Substitutions in a minibinder against a Lysobacter DUF4426 protein

The target was a DUF4426 domain-containing protein from Lysobacter.

Target sequence: MTTHRRLLASMLCAGALLSGCGREASTPSPQGGHTASNEAVRVGDVVMNISAIQTDKLPAQIVQRYGAERNARTVLIVVATRFGEDAAATSVPLDKVQVVVTDLLGRKQEIAMREVRDGDSIDYVGTATVSPPDTLRFQVKASNSHGIYPAQFNRDFF

Starting binder sequence: SEEDEMREKIMELVKRSGKQNKLVILAYLDELREEAERDPSYSEEDRETLEAFYNFVLDQIMQ

Computed backbone of the complex, before any changes:
């Protein structure tokens, strides 16, 4: 069978999933997130985005930029808040970023979040420990002069 | 060609996406690279295309 077309389709699906913030016309469903996905919380014109990715899925230079170690037991958490749309969006600083992670056994981790600036980009970064396979529940509460940004979601790690 | 137009569209979508989305794409591509290494039905051209796209996304993050 034509693996080239399958590869191109897979790459297009990745792009479509990321651009499908509610404007996906019909099929496929944007709910098909798997091992890696992004959470977004909108308050007015401000959107907080949260990613939670095992560090062994990222290249060393990215993991090192965020001060983490590359392995399957470490989850990199990146929180960023932006005002505006798409390419015109600008980073919005947060005054407080609280992240608590709970595993399936109910064990909690309070994540030490720190600010990382790269040009005009502002990210808030921390790491959680996971013992794969497991599901972690993320409870995020951030705030600034624009408002309060709460989020809660689960992620499976393998 | 149709393929070239598809690649341009995908690259533009990546350029416009935020950093968290680019990180998610990169993690997805890493898994796809691992699949391509295990599956002999992927041609060398397919692996080179995938590697080029992976490096493109990485460059977009590291700029």
């Amino acid at each position: 069978m034509t693996t080239h077309r399958r590869l191109l389709a897979s790459m297009l699906c990745a792009g479509a999933l990321l651009s499908g913030c509610g404007r996906e016309a019909s099929t496929p469903s944007p709910q098909g997130g798997h091992t890696a996905s992004n959470e977004a919380v909108r308050v007015g014109d401000v959107v907080m985005n949260i990613s939670a990715i095992q560090t062994d899925k990222l290249p060393a230079q990215i993991v090192q930029r965020y001060g983490a170690e590359r392995n399957a037991r470490t989850v990199l958490i990146v929180v960023a808040t932006r005002f505006g749309e798409d390419a015109a969006a600008t980073s919005v600083p947060l005054d407080k970023v609280q992240v608590v992670v709970t595993d399936l056994l109910g064990r909690k981790q309070e994540i030490a979040m720190r600010e990382v600036r790269d040009g005009d980009s502002i990210d808030y970064v921390g790491t959680a420990t996971v013992s794969p396979p497991d599901t972690l529940r993320f409870q995020v509460k951030a705030s600034n002069s624009h408002g309060i940004y709460p989020a809660q979601f689960n992620r499976d790690f393998f | 060609s149709e393929e070239d137009e598809m690649r341009e569209k995908i690259m533009e979508l990546v350029k416009r996406s935020g950093k968290q989305n680019k990180l998610v794409i990169l993690a997805y591509l890493d898994e796809l690279r691992e699949e391509a290494e295990r599956d002999p039905s992927y041609s060398e051209e397919d692996r080179e295309t995938l590697e080029a796209f992976y490096n493109f996304v990485l460059d977009q993050i590291m700029q």

All structures and effects described here came from computation, not from experiment.

Checked in silico, L13→A in the binder's first helix looked like a wash. Leucine had only grazed the target's G15, and alanine just reached its L18, so there was apparently little packing to lose. The starting sequence remained the best design so far.

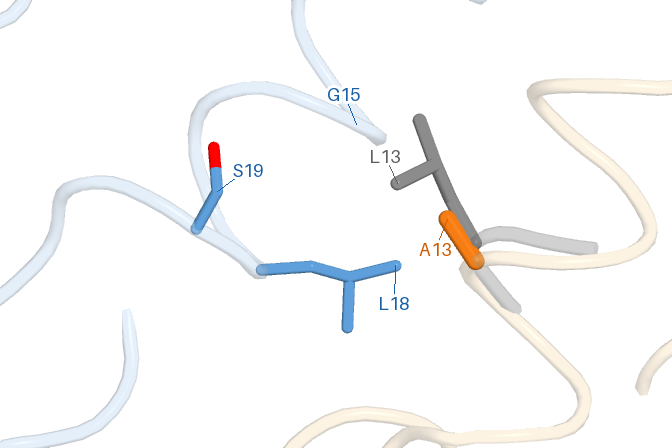
L13→A near target G15, L18 and S19, with the old side chain gray, the new one orange and target residues blue. Each close-up shows one of several predicted models, with close polar atoms joined by dashes; the text counts only contacts that most of the models share.

S41→A, in the loop before the binder's third helix, was best thought of as neutral for predicted binding. The hydrogen bond to target T3 came from the binder's backbone, so alanine could make it just as serine had. The substitution was not kept.

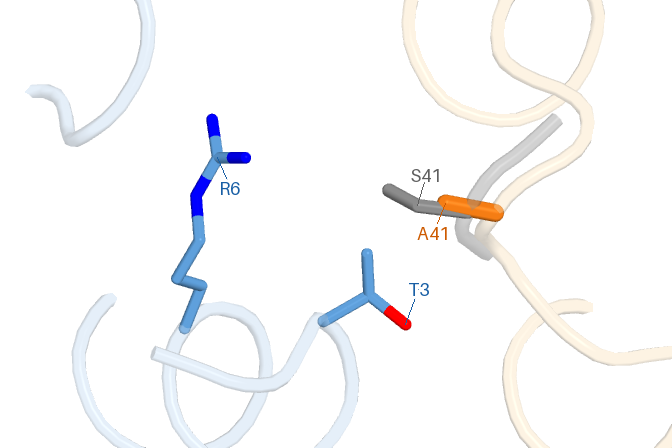
S41→A beside target T3 and R6.

The K9→E variant's computed affinity probably stayed level with the best design so far. Lysine, in the first helix, had no consistent partner, whereas glutamate lay against target L12. Hydrogen bonds to target H4 and L18 appeared elsewhere, but the extra contacts brought no clear benefit, and lysine stayed.

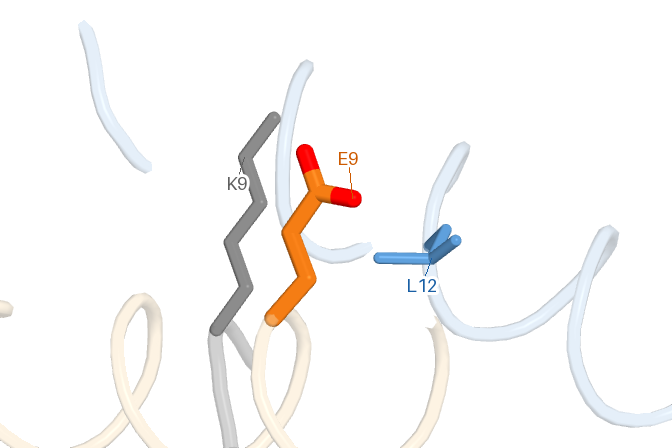
K9→E beside target L12.

In silico, S41→E was not expected to alter affinity. The loop residue exchanged its backbone hydrogen bond to target T3 for a salt bridge with target R6. One polar contact may have offset the other, and serine was retained.

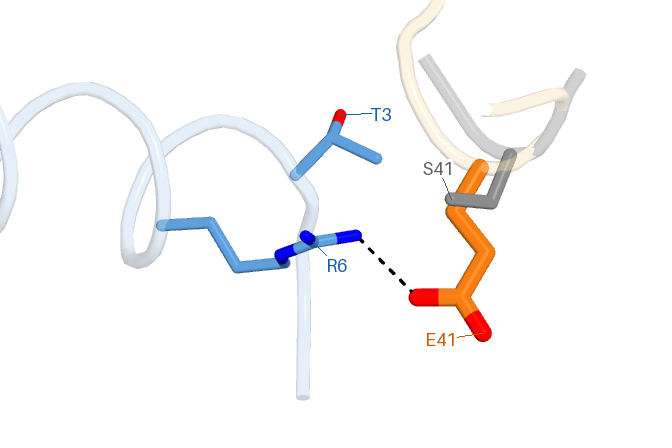
S41→E with target T3 and R6.

The Y28→H variant was predicted to keep its affinity. In the second helix, tyrosine had rested against target S10 and A14 and hydrogen-bonded to the S10 backbone. Histidine held only the A14 contact, suggesting that a smaller ring sufficed and the S10 bond was dispensable. It was not carried forward.

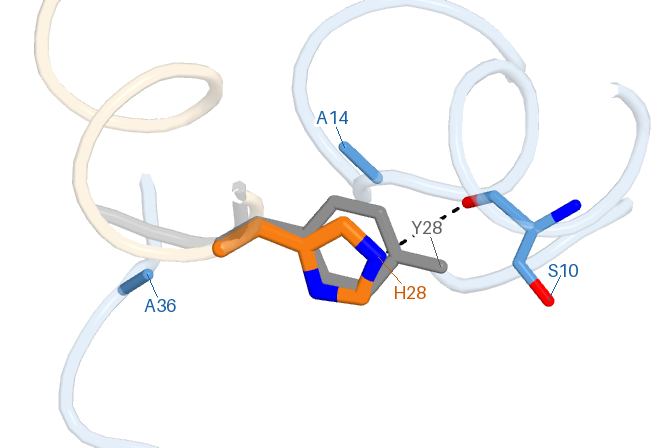
Y28→H among target S10, A14 and A36.

When modelled, R7→A in the first helix seemed to make little difference. Arginine had formed no lasting contact, and alanine merely brushed target M11. The long, charged side chain apparently contributed little, and the starting design stood.

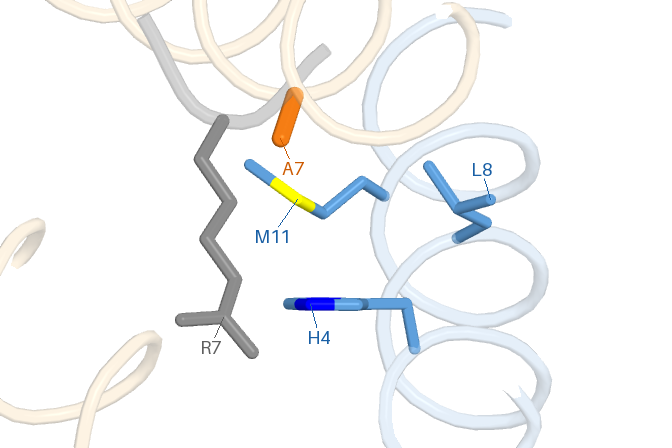
R7→A near target H4, L8 and M11.

L58→F, in the binder's third helix, amounted to a predicted upgrade to binding. Leucine had packed against target P59 and I62, and phenylalanine kept both while reaching Q61 as well. Its broad ring plausibly covered this largely nonpolar patch more fully, although contacts also shifted elsewhere, including a new hydrogen bond from binder R7 to target H4. This became the best design so far, and later designs carried F58.

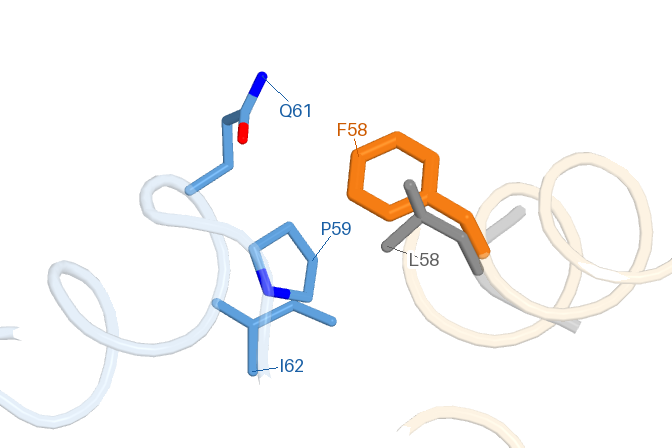
L58→F against target P59, Q61 and I62.

The E35→H variant's predicted affinity was probably on a par with that new best. Glutamate, in the second helix, had lacked a regular partner, while histidine met target P30. Elsewhere, losses that included the hydrogen bond from binder E3 to target H4 may have cancelled any gain. Histidine was not adopted.

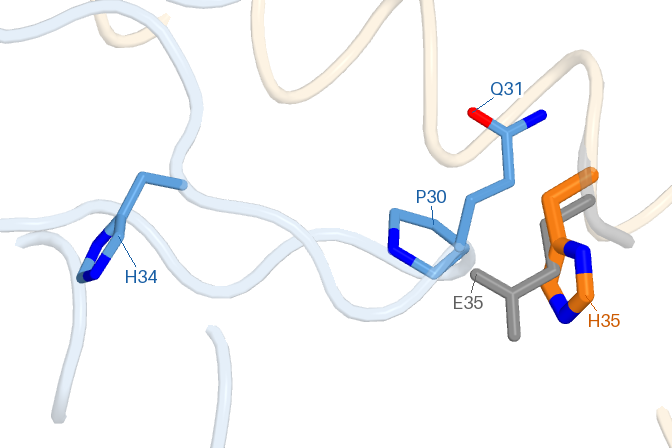
E35→H near target P30, Q31 and H34.

In silico, Y28→E was expected to lower affinity sharply. Tyrosine had hydrogen-bonded to target S10 and leaned on A14, but the variant could not be placed reliably on the target, leaving its contacts unknown. Since histidine had been tolerated earlier, a reasonable inference was that this site suited a ring better than a negative charge. The substitution was discarded.

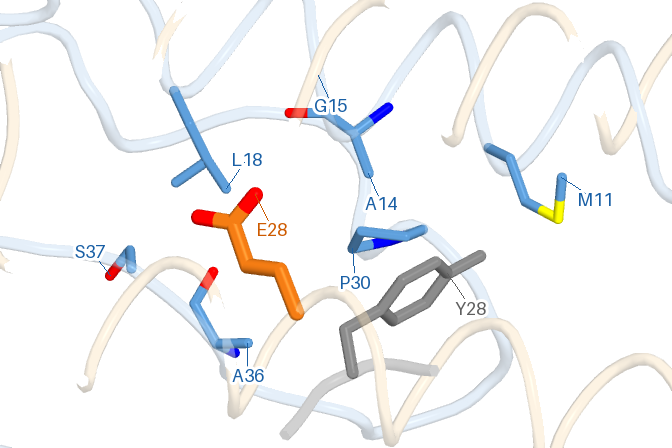
Y28→E, with the variant overlaid on the earlier design's pose, near target M11, A14, L18 and A36.

The A27→D variant was predicted to lose a great deal of affinity. Alanine, in the second helix, had sat just within reach of target I53, K57 and L58. Aspartate pressed against I53 and hydrogen-bonded to target S37, while binder Q20 lost hydrogen bonds to target N49, V78 and R82. Drawing a charge out of water to lie beside a hydrophobic side chain is costly, and here it may also have disturbed the helix's fit. Alanine stayed.

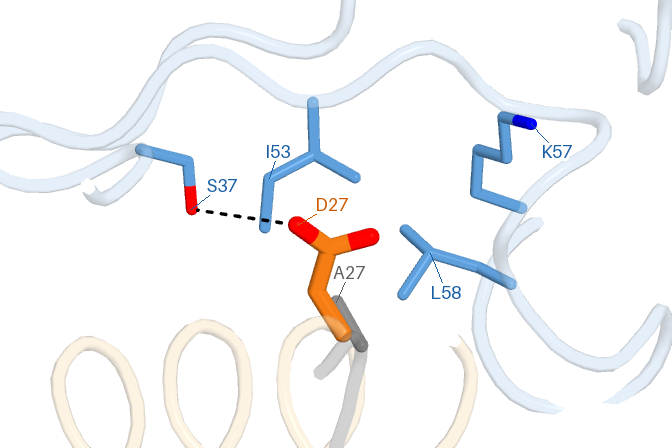
A27→D among target S37, I53, K57 and L58.

Checked in silico, Q20→P looked like an upgrade. Near the start of the second helix, glutamine had hydrogen-bonded to target N38, N49, S51, V78 and R82, and packed against N49 and V78. Proline gave up those bonds and nestled against the target's strands at N49, I50, S51, V78, V79 and A80. Nearby, binder L23 reached target V78, and the backbone of binder R16 bonded to target R82.

Proline is often tolerated in a helix's first turn, and its compact nonpolar ring probably fitted this surface better than a flexible amide. The design carrying P20 and F58 became the best so far and the basis for further substitutions.

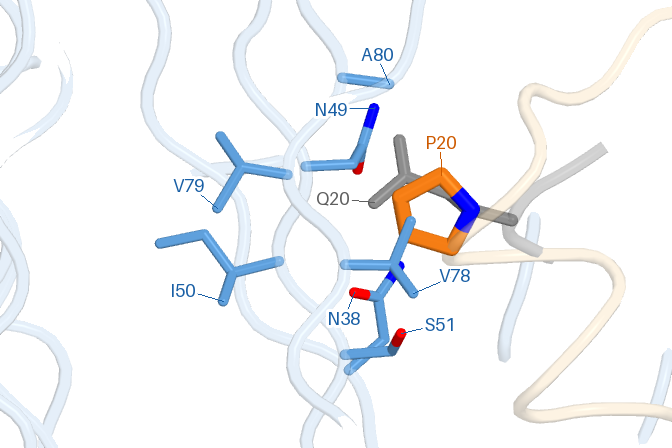
Q20→P against target N49, I50, S51, V78, V79 and A80.

E31→D, in the second helix, could be regarded as neutral for modelled binding. The shorter acid replaced a hydrogen bond to target T35 with a salt bridge to target K57. Surface charge pairs compete with water, which might explain the even trade. Glutamate was retained.

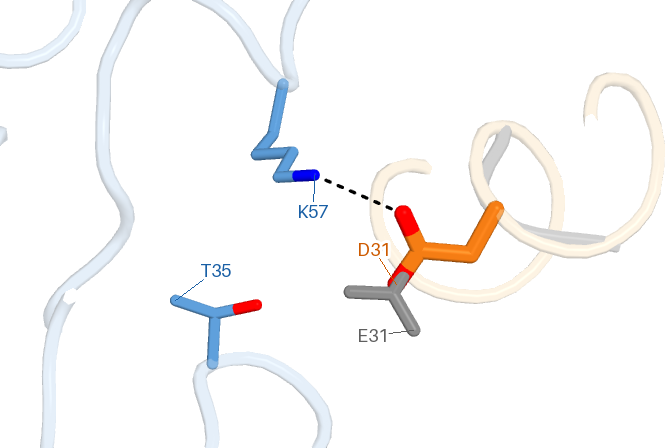
E31→D with target T35 and K57.

The F53→I variant's computed affinity probably matched the best design so far. Both side chains reached from the third helix to target M11, suggesting that hydrophobic contact was enough here without an aromatic ring. The substitution was not taken forward.

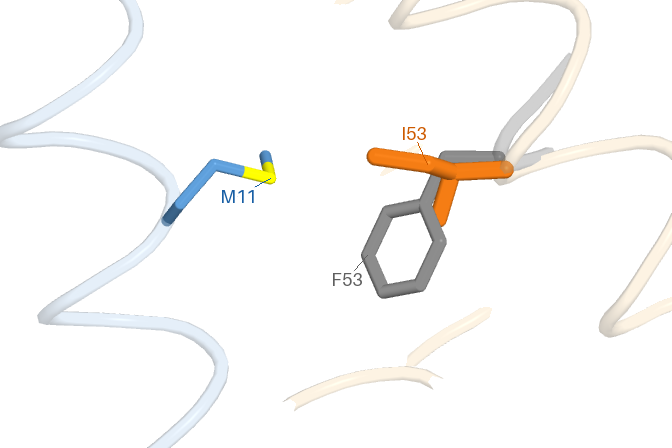
F53→I beside target M11.

In silico, M6→F was expected to leave affinity about the same. Methionine, in the first helix, had touched target L12, and phenylalanine settled on target L8 instead. Trading one leucine for another a helical turn away seemed an equal exchange, and methionine stayed.

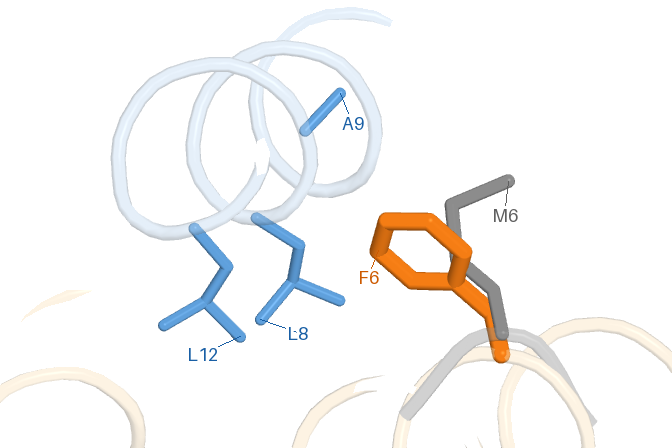
M6→F near target L8, A9 and L12.

The K19→M variant held on to its predicted affinity. Lysine, in the second helix, had formed salt bridges with target D118 and D123. Methionine lost them but still touched D123 and added target V78, so nonpolar packing may have made up for the charge pairs. The best design so far was unchanged.

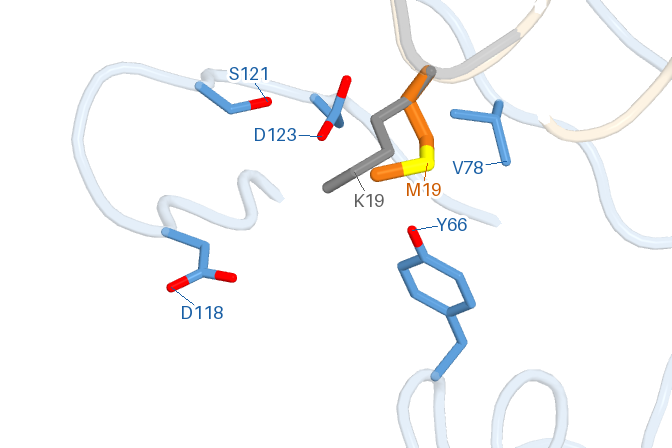
K19→M among target V78, D118 and D123.

When modelled, L26→F in the second helix looked like a downgrade. Leucine had rested on target P59, and phenylalanine touched both P59 and I62, so the contacts alone did not explain the decline. Crowding on the patch already occupied by binder F58 was one possibility. Leucine was kept.

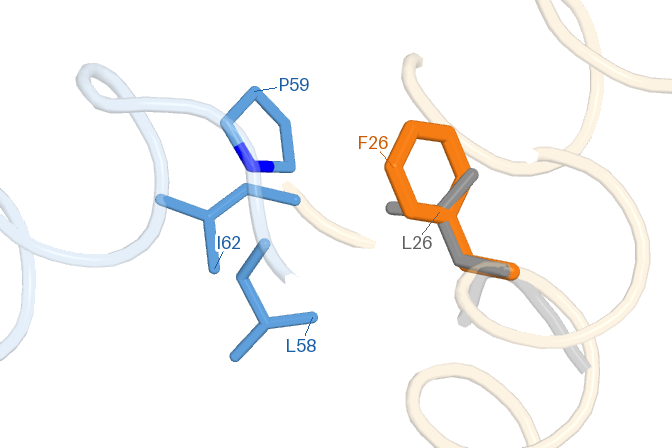
L26→F near target L58, P59 and I62.

V24→W, also in the second helix, counted as neutral for predicted binding. Valine had lain against target A36, S37, N38 and S51. Tryptophan lost N38 and S51 but reached target A14 and L17 and hydrogen-bonded to the A36 backbone. The site seemed to accommodate bulk without rewarding it, and valine remained.

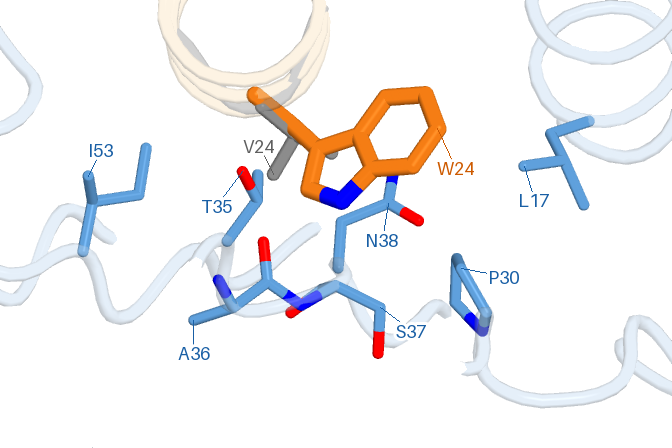
V24→W among target L17, A36, S37 and N38.

The F58→M variant's predicted affinity sank below that of the best design so far. Methionine kept target P59 and I62 but lost Q61, returning to the contacts of the original leucine. Both nonaromatic residues thus fared worse than phenylalanine, supporting the inference that the ring's wider coverage mattered. Methionine was rejected.

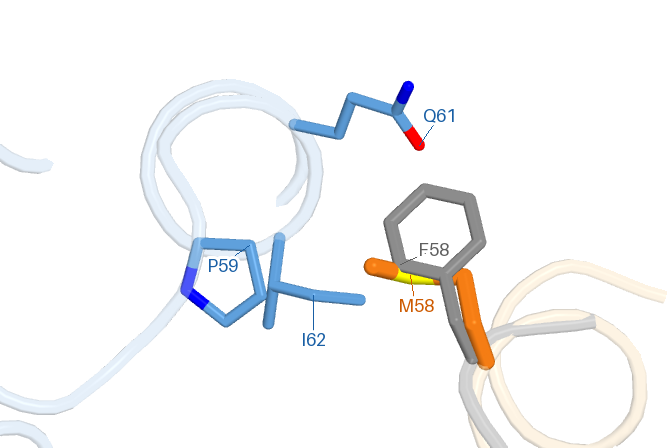
F58→M against target P59, Q61 and I62.

The best design overall combined L58→F and Q20→P. It was predicted to bind far better than the starting design, and its interface was modelled with confidence.

Final binder sequence: SEEDEMREKIMELVKRSGKPNKLVILAYLDELREEAERDPSYSEEDRETLEAFYNFVFDQIMQ

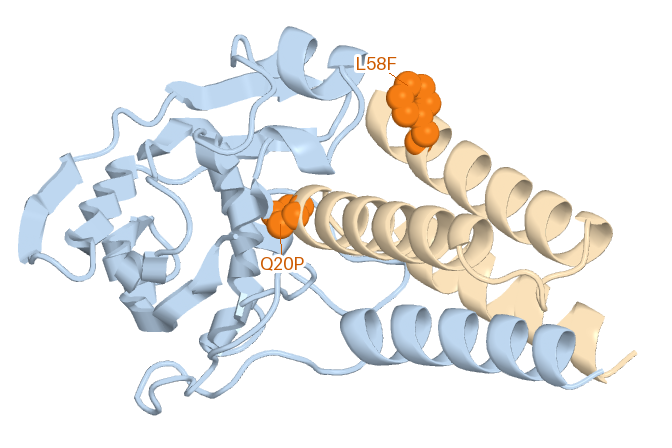
The whole final complex, with the target pale blue, the binder pale orange and the side chains from Q20→P and L58→F as orange spheres.

The predictions favored nonpolar rings at two binder positions: proline at 20, against the target strands spanning N49 to S51 and V78 to A80, and phenylalanine at 58, over target P59, Q61 and I62. Along the binder's second helix, they preferred leucine at 26 on target P59, a small uncharged alanine at 27 beside target I53, and tyrosine or histidine at 28 against target A14.

Hydrophobic binder residues at 6, 10, 50 and 53 lined the target helix bearing L7, M11 and L12, and the exact shape seemed to matter little at 6 and 53. Binder positions 19, 24, 31 and 41 also accepted alternatives, and new salt bridges at 31 and 41 offered no clear predicted gain. The choices to avoid, by these predictions, were phenylalanine at 26, methionine or leucine in place of the ring at 58 and, above all, an acidic side chain at 27 or 28.